Design review: an antibody Fv against a streptococcal DUF1642 domain-containing protein

Target, the DUF1642 domain-containing protein from Streptococcus: MDGYEIKQEKLYTVEIPDPNRPDIATFLYKENGKVFIGTDIFLDEVPNYKWKNEPENQLTESEIKKDFEWAWQFREEVD

Starting Fv: VH: QVQLVQSGAEVKKPGASVKVSCKASGYTYKRHIDHWVRQAPGQGLEWMGYISPYYDQIKYNEKFKGKATMTSDTSASTAYMELSSLRSDDTAVYYCARNHPYSSIMGYWGQGTTVTVSS VL: DIVMTQSPSTLSASVGDRVTITCKASQSINKYLAWYQQKPGKAPKLLISDASSLQSGVPSRFSGSGSGTEFTLTISSLQPDDFATYFCQQSLTSTLTFGQGTKLEIK

Modelled complex:
Amino acid sequence: MDGYEIKQEKLYTVEIPDPNRPDIATFLYKENGKVFIGTDIFLDEVPNYKWKNEPENQLTESEIKKDFEWAWQFREEVD
Amino acid sequence: QVQLVQSGAEVKKPGASVKVSCKASGYTYKRHIDHWVRQAPGQGLEWMGYISPYYDQIKYNEKFKGKATMTSDTSASTAYMELSSLRSDDTAVYYCARNHPYSSIMGYWGQGTTVTVSS
Amino acid sequence: DIVMTQSPSTLSASVGDRVTITCKASQSINKYLAWYQQKPGKAPKLLISDASSLQSGVPSRFSGSGSGTEFTLTISSLQPDDFATYFCQQSLTSTLTFGQGTKLEIK
Repeated sequence: MDGYEIKQEKLYTVEIPDPNRPDIATFLYKENGKVFIGTDIFLDEVPNYKWKNEPENQLTESEIKKDFEWAWQFREEVD
Repeated sequence: QVQLVQSGAEVKKPGASVKVSCKASGYTYKRHIDHWVRQAPGQGLEWMGYISPYYDQIKYNEKFKGKATMTSDTSASTAYMELSSLRSDDTAVYYCARNHPYSSIMGYWGQGTTVTVSS
Repeated sequence: DIVMTQSPSTLSASVGDRVTITCKASQSINKYLAWYQQKPGKAPKLLISDASSLQSGVPSRFSGSGSGTEFTLTISSLQPDDFATYFCQQSLTSTLTFGQGTKLEIK
């Protein structure tokens, strides 16, 4: 069309704190347009933040707030 | 369908070592976690450790530190576990298991590899 | 480490019986408990995750319940295919621990 981009929405990662589960991170991811809770990030050594670069873990405000508005407070903006 | 296929049974003498392989097929999730589980004859399941190639993390059950060495070849979709300085009480079936995507649950299991250590 | 204790160690039952196997954790594991079935010479098979979530393809006669430190696996009407050893496993932490197993035998 005119060659200019539509304003891109900001993306966020969400890691939900669980003080009773120090070894495994709880996080939000998207799959087929739906947002889910995942638990496959192990925290046994120096934290590895590589998962935050994966597209399925980078969510828009509207994607998070649809079913997980309570988790919005734990968001971290993706640069 | 996901499948974990392990290397065949091994018969070893005390003092030798053995390397068990576990090849995955039909699994496309990159952040997989491979566990190793031991079952001595007539006994229960005993967790040995995990390897997470995506995060470059390895954790051993303290009981198996120095006995087991876990490695991974992601280009071949294959995990390995080597047991050193074998003793007769290392006789067991050794399983590999892998997590369901986005989950810490071991949903996929290899068929097991029997290692027999006898003099 | 979180110690998982199953009871009974062996259970004899007949086809059609209602069977209950108990798993106790040494500390609260919330709902993070899995149940496995293992037949002789075979790998364990995941039946239930998160205490009560039945895995795809597992018969509805299997059910799980509990939270915190006490959990049960129930088979509502025992079938011949159900004679096996059952293990619980806590999934709260990255250090996995299994119960010692419950062998379910035909009476």

Residues are numbered sequentially along each chain, not by an antibody scheme. Every structure, gain, loss and neutral result described here was computed rather than measured.

The target site combined strand residues (Phe27, Tyr29, Thr39, Asp40, Ile41), helical residues (Lys50, Trp51, Glu56) and loop residues such as Arg21, Asn48 and Glu54. In the starting design, heavy-chain CDR-H1 and CDR-H2 reached from target Asp40 to the helical patch, and CDR-H3 paired its backbone with target Thr39. The light chain met target Arg21, Phe42 and Asp44. Each variant was made from, and compared with, the best design up to that point, called the parent sequence.

1. By the model's reckoning, the heavy-chain Ser104→Thr variant was a stronger binder than the starting design. In CDR-H3, serine had hydrogen-bonded to target Arg21 and rested against Phe42. Threonine instead nestled among target Ile24, Thr39, Asp40 and Ile41, and both its backbone and that of heavy-chain Ser103 bonded to target Thr39. The added methyl group probably helped seat the loop against the strand. The edit was carried forward.

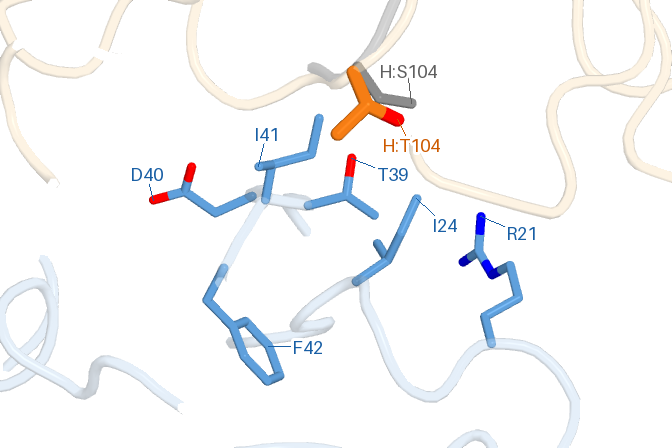
Heavy-chain Ser104→Thr, with the old side chain in gray, the new one in orange, and target Arg21, Ile24, Thr39, Asp40, Ile41 and Phe42 in blue. Here and below, any dashes link polar atoms that lie close in one sampled model; only those that persist from model to model count as bonds in the text.

2. With light-chain Asn30→Gly/Ser94→Leu, the predicted complex was about as tight as with the parent sequence. Asn30 in CDR-L1 had only grazed target Asn20, so glycine gave up little. Leucine in CDR-L3 kept the backbone hydrogen bond to target Asp23 but lost serine's side-chain bond to it and the contact with Ile41, suggesting these were dispensable. Neither edit was kept.

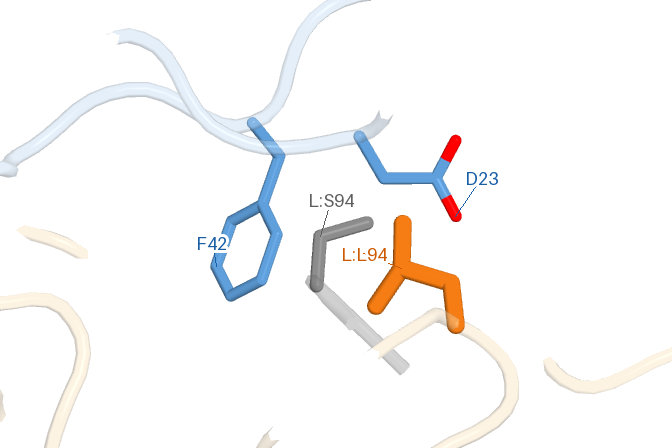
Light-chain Ser94→Leu near target Asp23 and Phe42, with the old binder laid onto the new pose.

3. The heavy-chain Tyr55→Ala edit seemed to hurt predicted binding badly. This CDR-H2 tyrosine had hydrogen-bonded to target Asp40 and lain against Asp40, Asn48, Lys50 and Trp51. Alanine made only a backbone bond to target Asn48, and was presumably too small to span the gap between strand and helix.

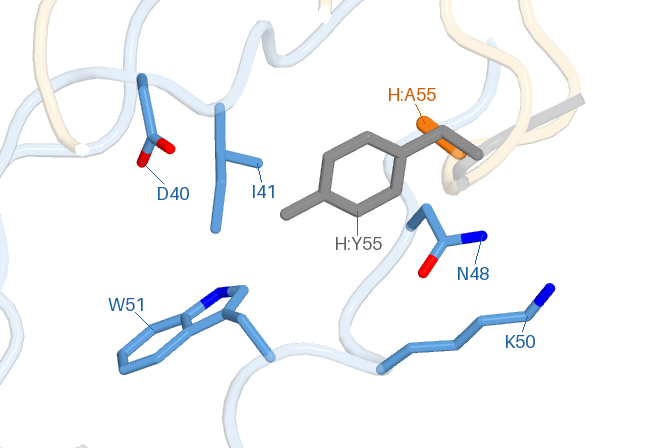
Heavy-chain Tyr55→Ala with target Asp40, Ile41, Asn48, Lys50 and Trp51.

4. When the binder took on heavy-chain Arg31→Ala, the result was a predicted loss of binding. The CDR-H1 arginine had formed salt bridges with target Asp40 and Glu56 while leaning on Trp51, whereas alanine scarcely reached Asp40. A long, positive side chain appeared to suit this acidic and aromatic surface.

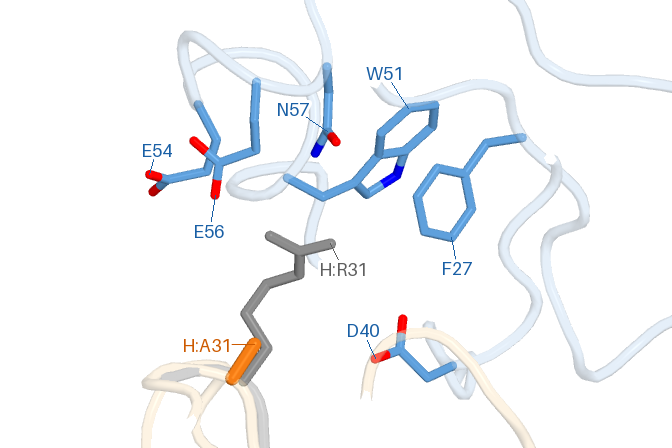
Heavy-chain Arg31→Ala with target residues including Asp40, Trp51 and Glu56.

5. The model rated the heavy-chain Tyr54→Thr variant a far weaker binder than the parent sequence. The CDR-H2 tyrosine had covered target Lys50, Trp51 and Glu54, hydrogen-bonding to Lys50 and Glu54. Threonine held no lasting contact, and neighboring heavy-chain Tyr55 lost its hold on target Asp40. A new salt bridge from heavy-chain Asp56 to target Lys50 evidently could not replace the ring.

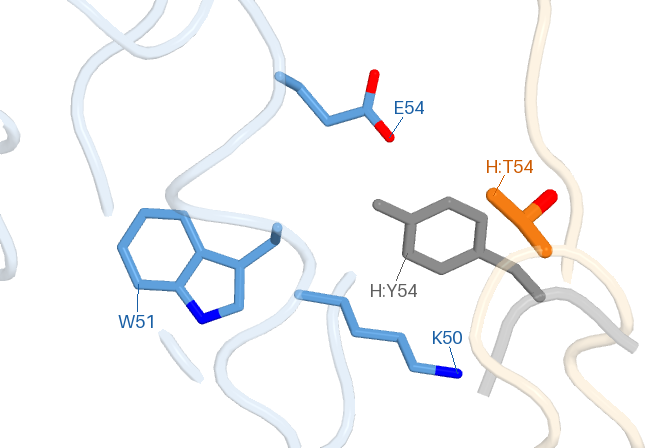
Heavy-chain Tyr54→Thr with target Lys50, Trp51 and Glu54.

6. The complex bearing heavy-chain Tyr55→Phe was predicted to be far looser than with the parent sequence. Removing just the hydroxyl cost the hydrogen bond to target Asp40, and the pose shifted, leaving the ring against target Phe27, Ile41 and Trp51. Heavy-chain Lys30 and Arg31 lost their respective salt bridges to target Glu54 and Asp40. The hydroxyl may therefore have helped keep these loops in register.

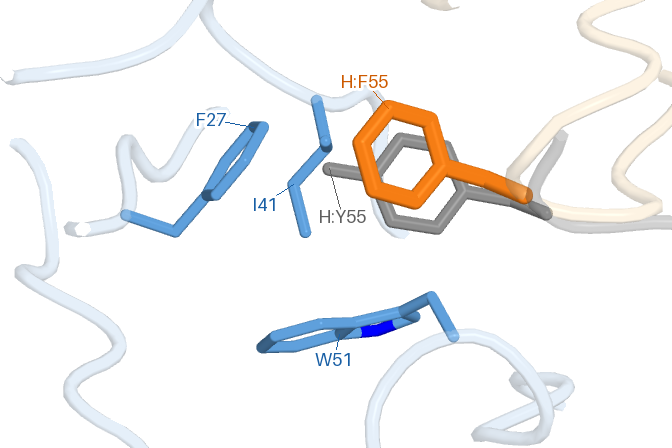
Heavy-chain Tyr55→Phe near target Phe27, Ile41 and Trp51, with the old binder laid onto the new pose.

7. The heavy-chain Tyr102→His edit appeared to do great harm to computed binding. In CDR-H3, tyrosine had pressed against target Phe27, Tyr29 and Glu56 while its backbone paired with that of Thr39. The variant could not be placed reliably, so its contacts were unknown. In this parent sequence, a smaller, more polar ring may have covered the aromatic patch too poorly.

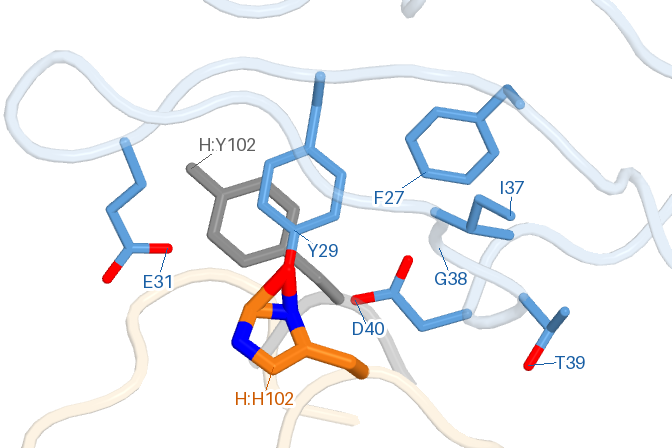
Heavy-chain Tyr102→His with target residues including Phe27, Tyr29 and Thr39.

8. Giving the binder heavy-chain Tyr102→Ile brought a large predicted loss of binding. Again, no trustworthy pose emerged. Hydrophobicity alone seemed insufficient here, perhaps because a branched aliphatic side chain cannot lie against target Phe27 and Tyr29 as a flat ring does.

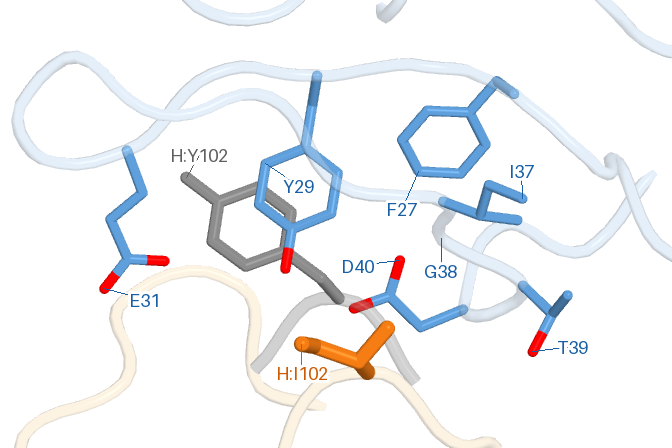
Heavy-chain Tyr102→Ile with target residues including Phe27, Tyr29 and Thr39.

9. By the model's estimate, the heavy-chain Tyr54→Asp variant bound far more weakly than the parent sequence. Aspartate merely brushed target Lys50, giving up tyrosine's packing and hydrogen bonds. Heavy-chain Lys30 also lost its salt bridge to target Glu54. Placing a negative charge near that glutamate may have added to the cost of removing the ring.

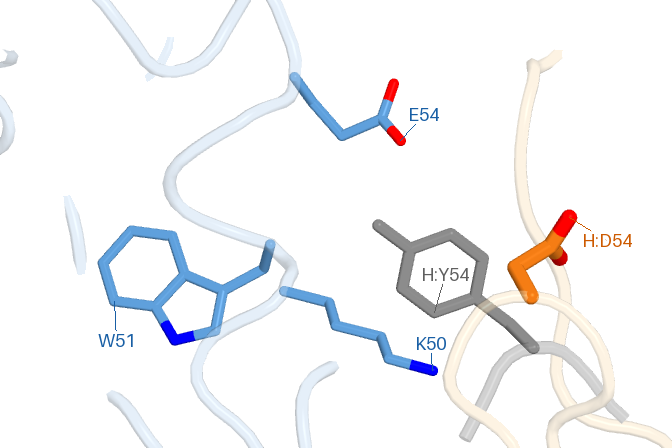
Heavy-chain Tyr54→Asp with target Lys50, Trp51 and Glu54.

10. With heavy-chain Tyr55→Ser, the modelled complex was far looser than with the parent sequence. Its pose was too uncertain for contacts to be read. Serine offered a hydroxyl but lacked tyrosine's reach toward target Asp40 and its surface for Trp51. Together with alanine and phenylalanine, it suggested that the position needed both ring and hydroxyl.

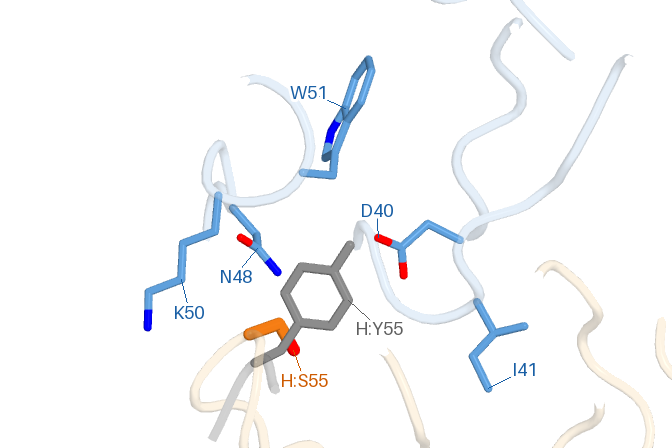
Heavy-chain Tyr55→Ser with target Asp40, Ile41, Asn48, Lys50 and Trp51.

11. The heavy-chain Tyr54→Arg edit seemed to weaken predicted binding sharply. Arginine formed a salt bridge with target Glu54, but heavy-chain Lys30 lost its own bridge to that residue, and tyrosine's packing against target Lys50 and Trp51 disappeared. The variant apparently traded one ion pair for another while surrendering a broad contact surface.

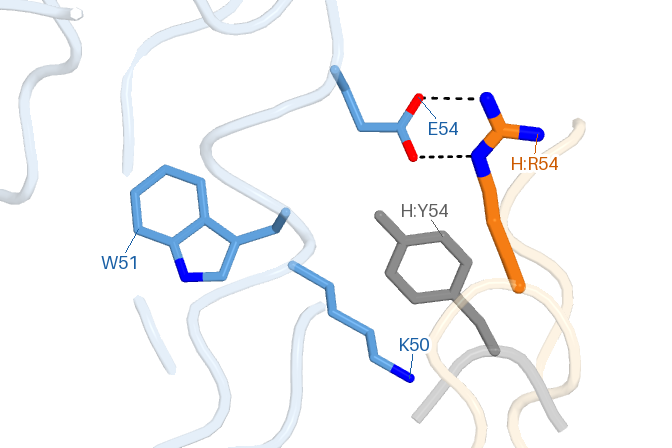
Heavy-chain Tyr54→Arg with target Lys50, Trp51 and Glu54.

12. When the binder took on heavy-chain Tyr29→Trp, computed binding fell. Both the old and new CDR-H1 rings only skimmed target Asp40, so direct contacts did not explain the result. The effect may have been indirect, since heavy-chain Arg31 came away from target Trp51 and heavy-chain Tyr102 from target Glu56.

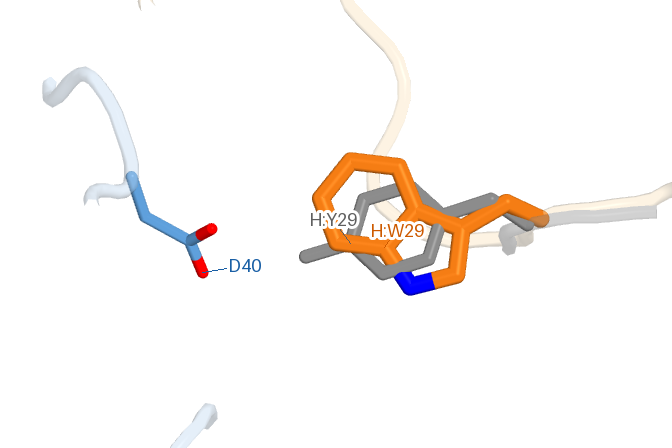
Heavy-chain Tyr29→Trp with target Asp40.

13. The model judged the heavy-chain Tyr54→Val variant a weaker binder than the parent sequence. Valine made only glancing contact with target Lys50 and none of tyrosine's hydrogen bonds. The loss was milder than with threonine, aspartate or arginine, possibly because a nonpolar side chain was better tolerated, though the contacts did not settle this.

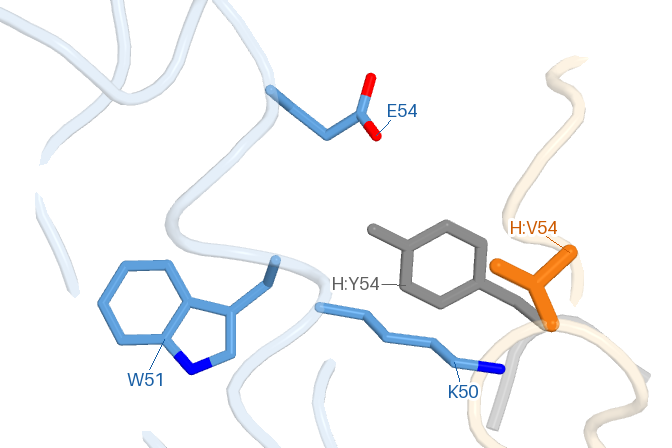
Heavy-chain Tyr54→Val with target Lys50, Trp51 and Glu54.

14. The complex bearing heavy-chain Ile33→Val was predicted to be tighter than with the parent sequence. Isoleucine in CDR-H1 had touched target Ile41. Valine met target Phe42 instead, as did heavy-chain His35 and Tyr50 and light-chain Ser94. Trimming the side chain may have let this hydrophobic stretch settle more comfortably. The edit joined heavy-chain Thr104 in the parent sequence.

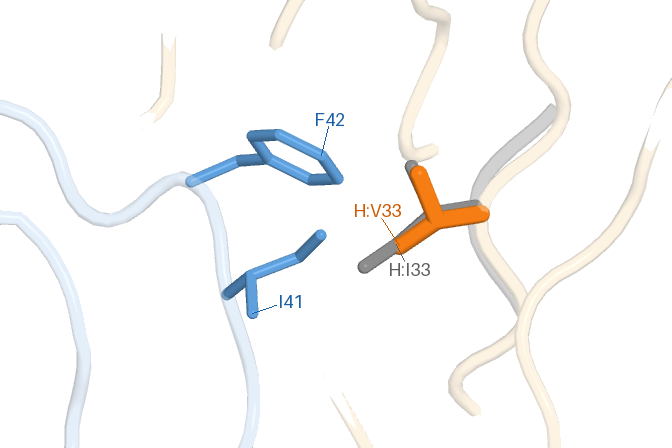
Heavy-chain Ile33→Val with target Ile41 and Phe42.

15. The paired edits heavy-chain Tyr102→His/light-chain Ser91→Tyr seemed to do essentially nothing to predicted binding. Histidine kept the contact with target Tyr29 and the backbone pairing with Thr39, but lost Phe27 and Glu56. In CDR-L3, where serine had hardly reached the target, Tyr91 and Leu92 gained backbone hydrogen bonds to target Arg21. These may have offset histidine's cost in variant 7, but heavy-chain Val33 was also new since then, so the cause was not isolated. Neither edit was kept.

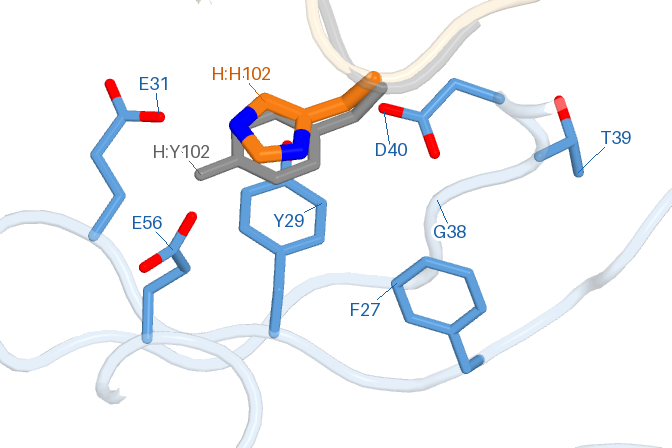
Heavy-chain Tyr102→His with target residues including Phe27, Tyr29, Thr39 and Glu56.

16. Introducing heavy-chain Arg31→His resulted in a predicted loss of binding. Histidine still lay against target Trp51 and hydrogen-bonded to Asp40, but arginine's salt bridges to target Asp40 and Glu56 and its bond to Asn57 were gone. As with alanine, the likely shortfall was charge and reach, histidine being shorter and mostly neutral.

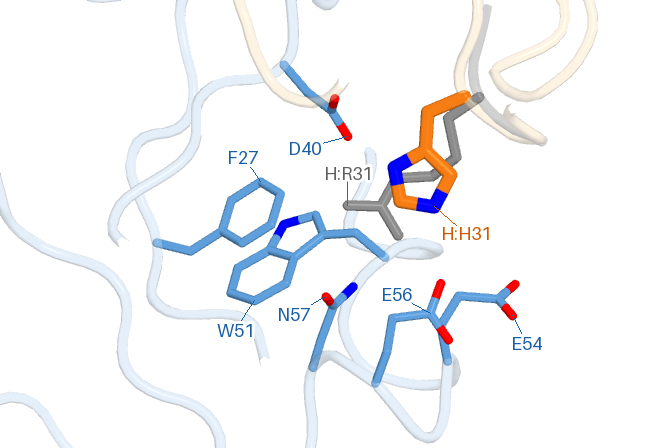
Heavy-chain Arg31→His with target residues including Asp40, Trp51, Glu56 and Asn57.

17. By the model's reckoning, the heavy-chain His35→Ile variant was about as good a binder as the parent sequence. Histidine at the end of CDR-H1 had touched target Phe42, while isoleucine made no persistent contact. Heavy-chain Tyr50 moved to target Ile41 and Leu43, and heavy-chain Tyr55 picked up target Phe42, which may have balanced the loss. The edit was not kept.

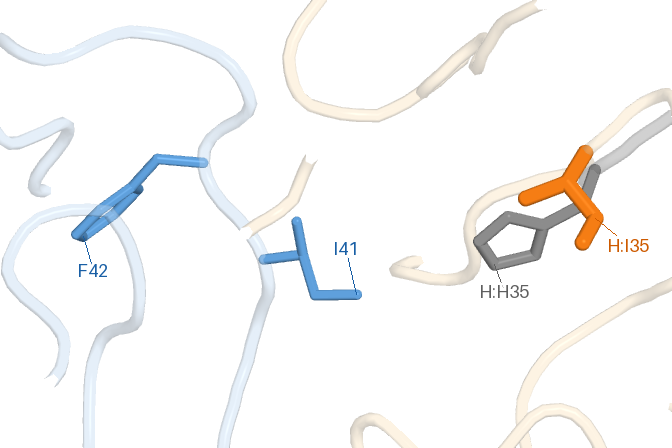
Heavy-chain His35→Ile with target Ile41 and Phe42.

18. With heavy-chain Ser52→Tyr/light-chain Ser53→Thr, the predicted complex was tighter than with the parent sequence. Where the CDR-H2 serine had made no stable contact, tyrosine hydrogen-bonded to target Asp40 and lay across Asp40, Ile41 and Leu43. Heavy-chain Tyr54 gained a bond to the backbone of target Trp51, although heavy-chain Arg31 lost its bridge to target Glu56. Light-chain position 53, in CDR-L2, had no steady contact before or after. Tyrosine was thus the likelier contributor, but neither edit was tested alone. Both were carried forward.

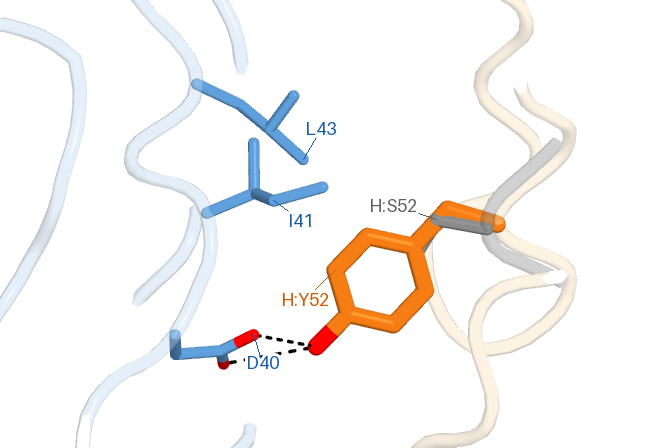
Heavy-chain Ser52→Tyr with target Asp40, Ile41 and Leu43.

The best design overall was variant 18, combining heavy-chain Ile33→Val/Ser52→Tyr/Ser104→Thr with light-chain Ser53→Thr. It was predicted to bind far better than the starting design, and its interface was modelled with confidence.

Final Fv: VH: QVQLVQSGAEVKKPGASVKVSCKASGYTYKRHVDHWVRQAPGQGLEWMGYIYPYYDQIKYNEKFKGKATMTSDTSASTAYMELSSLRSDDTAVYYCARNHPYSTIMGYWGQGTTVTVSS VL: DIVMTQSPSTLSASVGDRVTITCKASQSINKYLAWYQQKPGKAPKLLISDASTLQSGVPSRFSGSGSGTEFTLTISSLQPDDFATYFCQQSLTSTLTFGQGTKLEIK

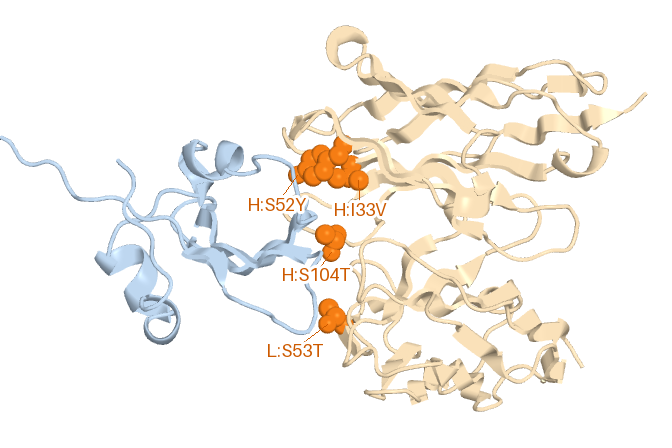
The whole final complex, with the target in pale blue, the binder in pale orange and the side chains that differ from the start as orange spheres.

The predictions favored an interface carried by heavy-chain tyrosines: Tyr54 over target Lys50, Trp51 and Glu54, Tyr102 on target Phe27 and Tyr29, and Tyr55, which ended up against target Leu43 and Asn48. They also favored a long, positive arginine at heavy-chain position 31, facing target Asp40. Compact, beta-branched side chains did well, with heavy-chain Thr104 beside target Thr39 and heavy-chain Val33 near target Ile41 and Phe42. Tyrosine at heavy-chain position 52 probably helped by reaching target Asp40 and its hydrophobic neighbors.

The predictions argued against replacing heavy-chain Tyr54 or Tyr55, even with a complementary charge at the former or phenylalanine at the latter. They also disfavored shortening and neutralizing heavy-chain Arg31 or enlarging heavy-chain Tyr29 to tryptophan. At heavy-chain position 102, isoleucine was costly and histidine broke even only alongside other edits. Heavy-chain position 35 and light-chain positions 30 and 94 appeared tolerant, but the edits tried there brought no predicted gain.